# Mutating a nanobody against an AP2-like integrase N-terminal domain

A helical tyrosine, approached by more than one binder loop, marked the site studied here on an AP2-like integrase N-terminal domain-containing protein from Eubacteriales. The binder was a 119-residue nanobody. All structures and binding effects were computed, and none was measured.

Target sequence: MVYKDSKNGKYRGCFSAGGKRVKLKYWNTPEEAFTEYKTVKEKIIKEYAERYRGQIDEKVYNAMMEWEIEITD

Starting nanobody: QVQLVESGGGLVQAGGSLRLSCAASGITDSIDFMGWYRQAPGKERELVAGIFVYIDLTYYADSVKGRFTISRDNAKNTVYLQMNSLKPEDTAVYYCAARAEDSDGDFYWGQGTQVTVSS

In silico complex, binder last:
């Protein structure tokens, strides 16, 4: 998810992965921060889809491999 | 020993609501997935809703989107399924499932709870 930092007024993506908080680069616009967030998050989703392959049904696996992160408020 | 205990199933009229709960105990490793599967007679078991914890992703089957909501109590290994606008097609045994990081890829399963939606 993209957040505005109250101290510097810039934007970055933040999310949890592997039990750790991941903080992405600062950007001047929320759109730029979202672009990085989407790219990184979709890559991670695909990596985890492969970890679950054979344990989740094929429909769920395909949905994760095709997942598109949407900008939502 | 890991145990998953479901509750909240029952008989409800079409259009009604139910809330399922699943409490996990005996887990010594981190859980990386918790979810709800269902199986109707003569059909394959399907994932209805799931939380992929390590990537913060929530999945819903298309047939339940907008009607069902999965949630998790972060302080406990408990997952809920709020089922609204129930249809006769939702009639099934609902199973809680969880995967621990060190489970060698295997899921832990609850005993199941019957949900019956009458028209």

Numbering is sequential along each chain, with no antibody scheme applied. Initially, CDR1 and CDR3 met that tyrosine, target Y52, while CDR2 lay against a largely hydrophobic helical surface. Each variant was made from and compared with the template, the best design up to that point. All mutations were in the binder.

## 1. Positions 52 and 107

F to L at position 52 (CDR2), with F to V at position 107 (CDR3), was predicted to be strongly deleterious. The original rings had rested against target Y52 and M64, and target Q55, respectively. The variant could not be placed reliably. Smaller side chains may have left gaps, but neither mutation was isolated.

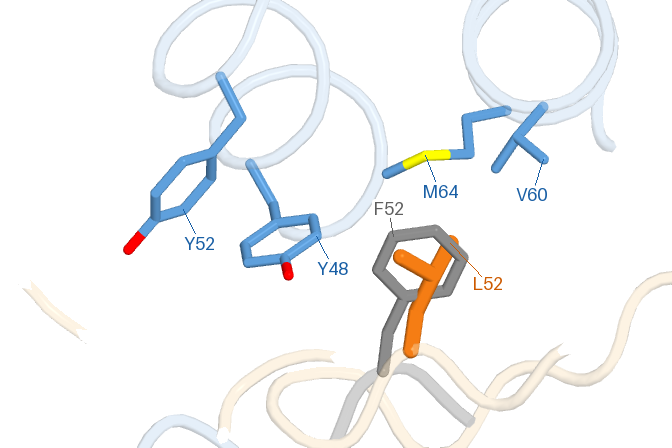
F to L at position 52 near target Y48, Y52, V60 and M64, with the old side chain gray, the new one orange and target residues blue. Dashes in these pictures mark polar contacts in a single prediction; a bond that most other predictions lack is treated as absent in the text.

## 2. Positions 56 and 105

With D to M at position 56 (CDR2) and G to E at position 105 (CDR3), predicted affinity fell. Binder D56 had only grazed target S16 and K41, and binder G105 had grazed target Q55. No dependable pose emerged, and these slight contacts did not explain the loss.

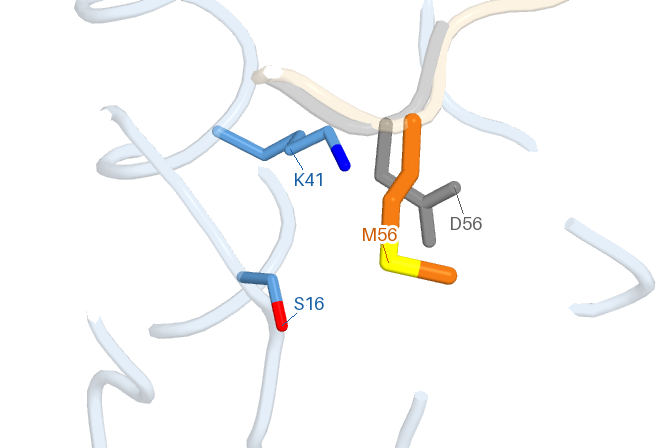
D to M at position 56, with target S16 and K41.

## 3. Positions 105 and 107

G to S at position 105 and F to H at position 107 were together expected to enhance affinity. The serine made no persistent contact, and the histidine only brushed target Q55. Binder F52 gained packing on target Y48 but lost it on target Y52, while binder R99 moved its hydrogen bond from target Q55 to Y48. This reshuffling offered no clear explanation. Both mutations entered the template.

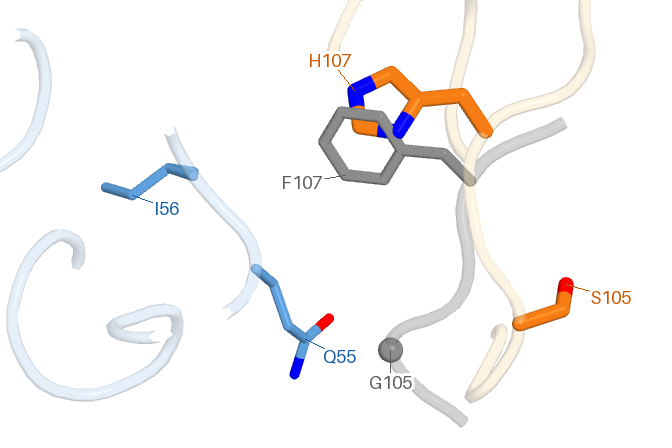
F to H at position 107 and G to S at position 105, with target Q55 and I56.

## 4. Position 56

D to E at position 56 was predicted to be neutral. The longer acid kept a backbone hydrogen bond to target K41 and added packing on target F15 and S16, hydrogen bonds to S16, and salt bridges with target R21 and K41. The cost of desolvating and ordering these polar groups may have cancelled the gain. The template kept aspartate.

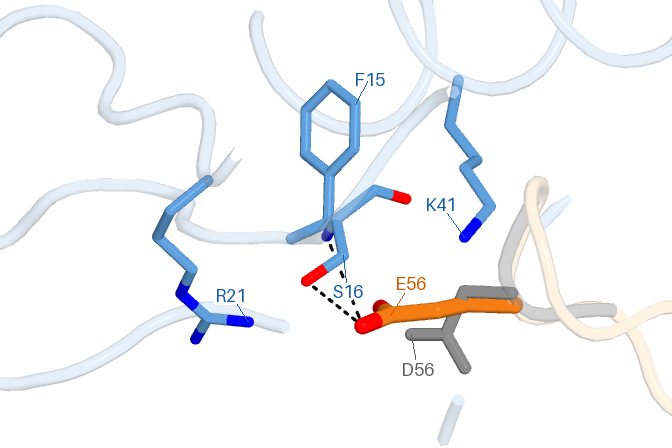
D to E at position 56, with target F15, S16, R21 and K41.

## 5. Position 32

Predicted affinity was essentially unchanged by D to L at position 32 (CDR1). Aspartate had skimmed target Y48 and Y52, whereas leucine lay against target Y52, Q55 and I56. However, binder I55 lost its hold on target K41 and I44, suggesting that contacts had been traded. The mutation was not kept.

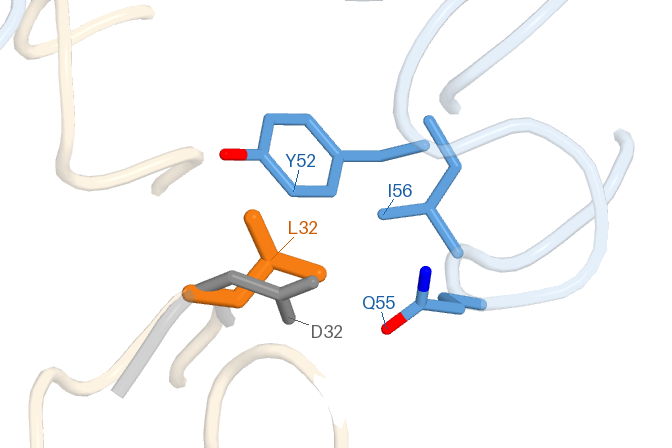
D to L at position 32, with target Y52, Q55 and I56 and the old binder overlaid on the new pose.

## 6. Position 99

R to F at position 99 (CDR3) raised predicted affinity. Arginine had hydrogen-bonded to target Y48 and leaned on target Y52. Phenylalanine covered target Y52, Q55 and I56, and binder F52 shifted from target Y48 to Y52 and I56. A flat, nonpolar ring probably suited this aromatic and aliphatic patch better than a flexible, charged chain. This variant became the template.

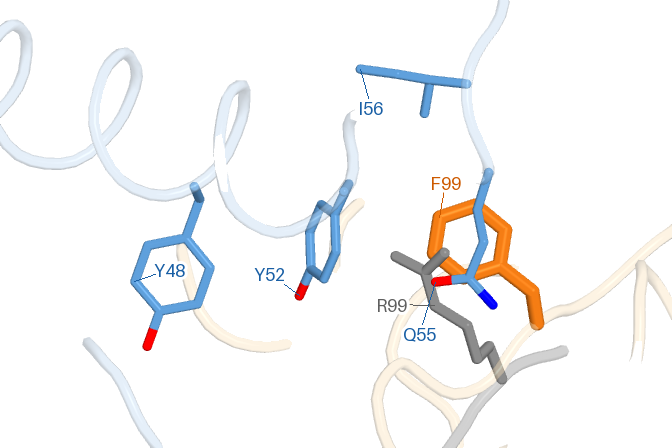
R to F at position 99, with target Y48, Y52, Q55 and I56.

## 7. Positions 59 and 99

Combining Y to K at position 59 (CDR2) with F to L at position 99 was expected to reduce affinity sharply. Binder Y59 had covered target V60 and A63, and binder F99 the patch around target Y52. The variant had no trustworthy pose. Either a charge on a nonpolar surface or the missing ring at 99 could have been responsible.

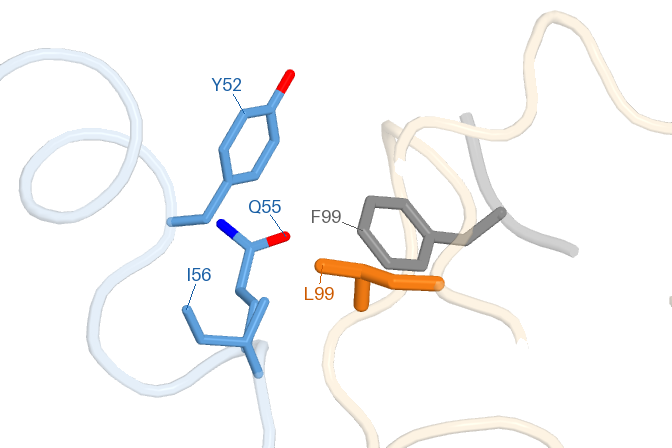
F to L at position 99, with target Y52, Q55 and I56.

## 8. Position 101

E to W at position 101 (CDR3) was predicted to be deleterious. Glutamate had lain against target R51 and Y52. Tryptophan left the arginine for target Y52, Q55 and I56, while binder F52 and F99 both lost contact with target Y52. The indole apparently competed for an occupied patch, and it also removed a charge complementary to target R51.

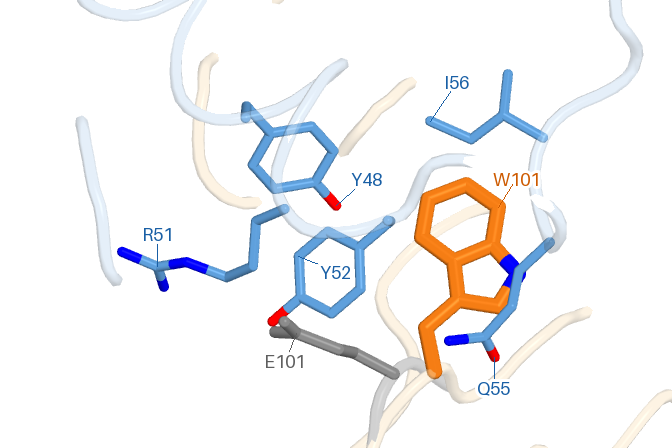
E to W at position 101, with target Y48, R51, Y52, Q55 and I56.

## 9. Positions 55 and 57

Predicted affinity fell steeply after I to Y at position 55 and L to M at position 57, both in CDR2. Binder I55 had nestled against target I44, I45 and Y48, its backbone bonded to target K41. Binder L57 had contacted target I45, M64 and W67. No reliable complex was obtained, perhaps because this surface needed compact, branched side chains.

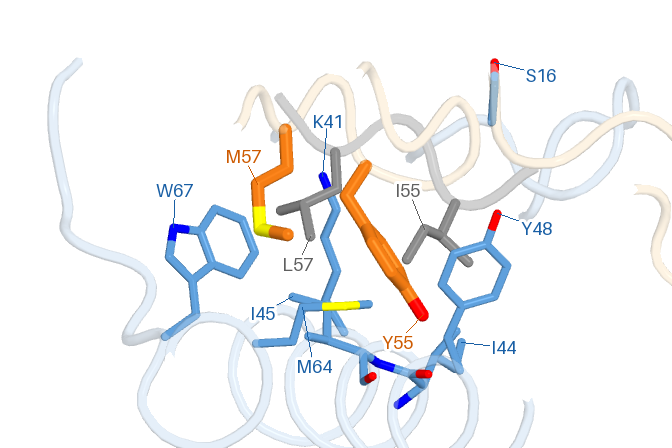
I to Y at position 55 and L to M at position 57, with target S16, K41, I44, I45, Y48, M64 and W67.

## 10. Position 55

I to R at position 55 was expected to reduce affinity greatly, and its pose was uncertain. Arginine put a long, positive side chain where isoleucine had met target I44, I45 and Y48, close to the positive target K41. Together with variant 9, this suggested a preference for a modest aliphatic residue.

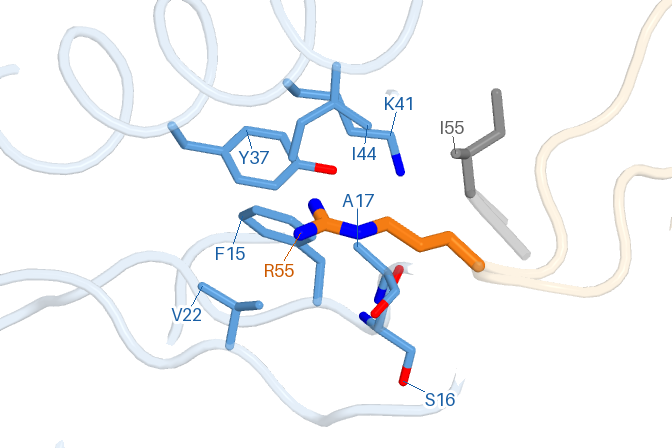
I to R at position 55, overlaid on the earlier pose, with target F15, S16, A17, V22, Y37, K41 and I44.

## 11. Position 99

F to V at position 99 caused a large fall in predicted affinity. Valine lost the packing on target Y52 and I56 and hardly reached target Q55. Binder A100 and H107 also let go of that glutamine. The ring therefore seemed both to fill the patch and to position the rest of CDR3.

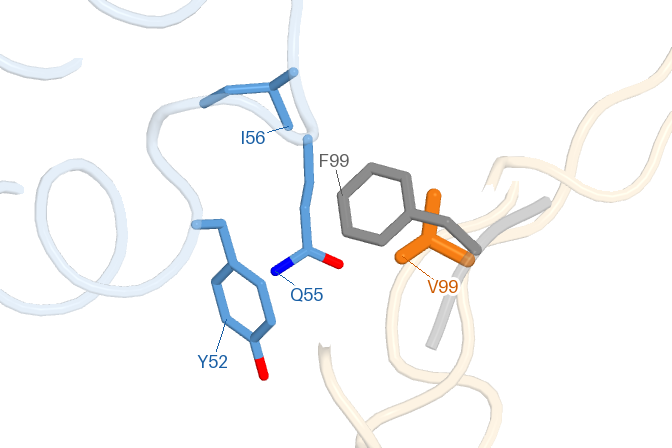
F to V at position 99, with target Y52, Q55 and I56.

## 12. Positions 52 and 57

The pairing of F to D at position 52 with L to Y at position 57 was predicted to be highly deleterious. Binder F52 had sat among target Y52, I56, V60 and M64, and binder L57 against target I45, M64 and W67. The variant's placement was unreliable. Burying an acid and crowding the leucine site were both plausible causes.

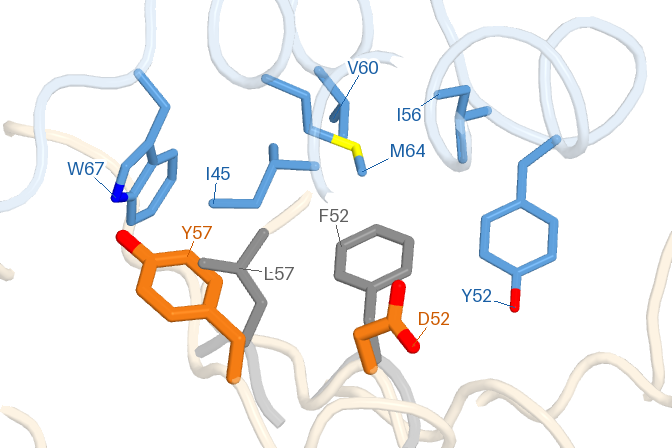
L to Y at position 57 and F to D at position 52, overlaid on the earlier pose, with target I45, Y52, I56, V60, M64 and W67.

## 13. Positions 99 and 100

F to L at position 99 plus A to L at position 100 (CDR3) lowered predicted affinity. Binder L99 still reached target Y52 but no longer Q55 or I56, and position 100 lost its backbone hydrogen bond to target Q55. A new salt bridge from binder D56 to target K41 did not compensate. The result fitted an aromatic preference at 99 without isolating it.

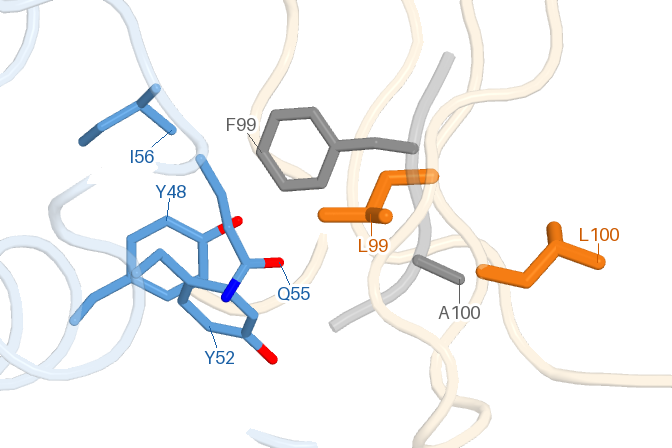
F to L at position 99 and A to L at position 100, with target Y48, Y52, Q55 and I56.

## 14. Position 52

F to Y at position 52 was expected to reduce affinity drastically. Only a hydroxyl was added to the ring that had contacted target Y52, I56, V60 and M64, yet no credible pose remained. The pocket probably lacked room or a polar partner for it. Every variant that replaced this phenylalanine fared far worse in the predictions.

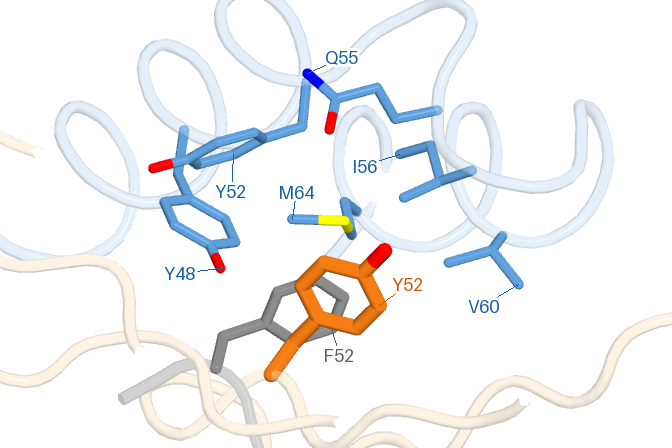
F to Y at position 52, with target Y48, Y52, Q55, I56, V60 and M64.

## 15. Position 54

Y to K at position 54 (CDR2) was predicted to be beneficial. The backbone-to-backbone hydrogen bond with target G18 persisted, and lysine added packing on that glycine. A flexible chain may have fitted this target loop more easily than a ring, although the contacts changed little. The template took up the lysine.

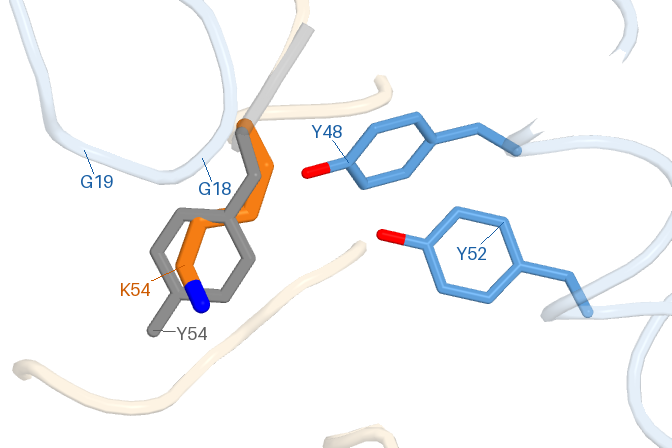
Y to K at position 54, with target G18, G19, Y48 and Y52.

## 16. Positions 33 and 100

With F to Y at position 33 (CDR1) and A to L at position 100, predicted affinity fell markedly. Neither residue at 33 held a lasting target contact. Binder L100 gave up the backbone bond to target Q55 and merely grazed target Y52. Binder F52 also left target Y52, and binder I55 left target I44 and I45, suggesting a shifted interface. The two effects could not be separated.

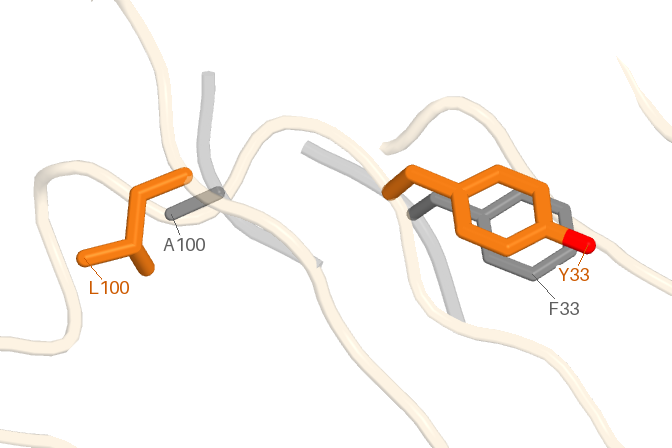
A to L at position 100 and F to Y at position 33, with no target residue near enough to be drawn.

## Final design and target preferences

Variant 15 was the best overall, with a confidently modelled interface and much higher predicted affinity than the start. It carried Y to K at position 54, R to F at 99, G to S at 105 and F to H at 107.

Final nanobody: QVQLVESGGGLVQAGGSLRLSCAASGITDSIDFMGWYRQAPGKERELVAGIFVKIDLTYYADSVKGRFTISRDNAKNTVYLQMNSLKPEDTAVYYCAAFAEDSDSDHYWGQGTQVTVSS

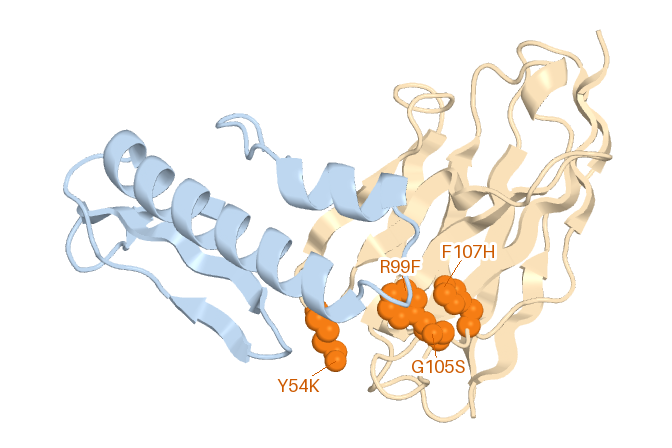
The final complex, with the target pale blue, the binder pale orange and side chains differing from the start as orange spheres.

The predictions favored a hydrophobic core built on binder F52 and F99, whose rings shared target Y52 and I56, and on binder I55 against target I44, I45 and Y48. Binder L57 and Y59 extended it over target M64, W67, V60 and A63, although neither was mutated alone.

At the rim, they favored a flexible lysine at binder position 54 beside target G18, and glutamate at 101, which formed a salt bridge with target R51. Binder A100 and H107 hydrogen-bonded to target Q55. Position 32 tolerated leucine and position 56 glutamate, but their extra contacts brought no predicted gain.

The changes to avoid were a hydroxyl on the ring at 52, arginine at 55, a small aliphatic residue at 99 and a competing indole at 101. Leucine at 100 was also suspect, though it was tested only alongside other mutations.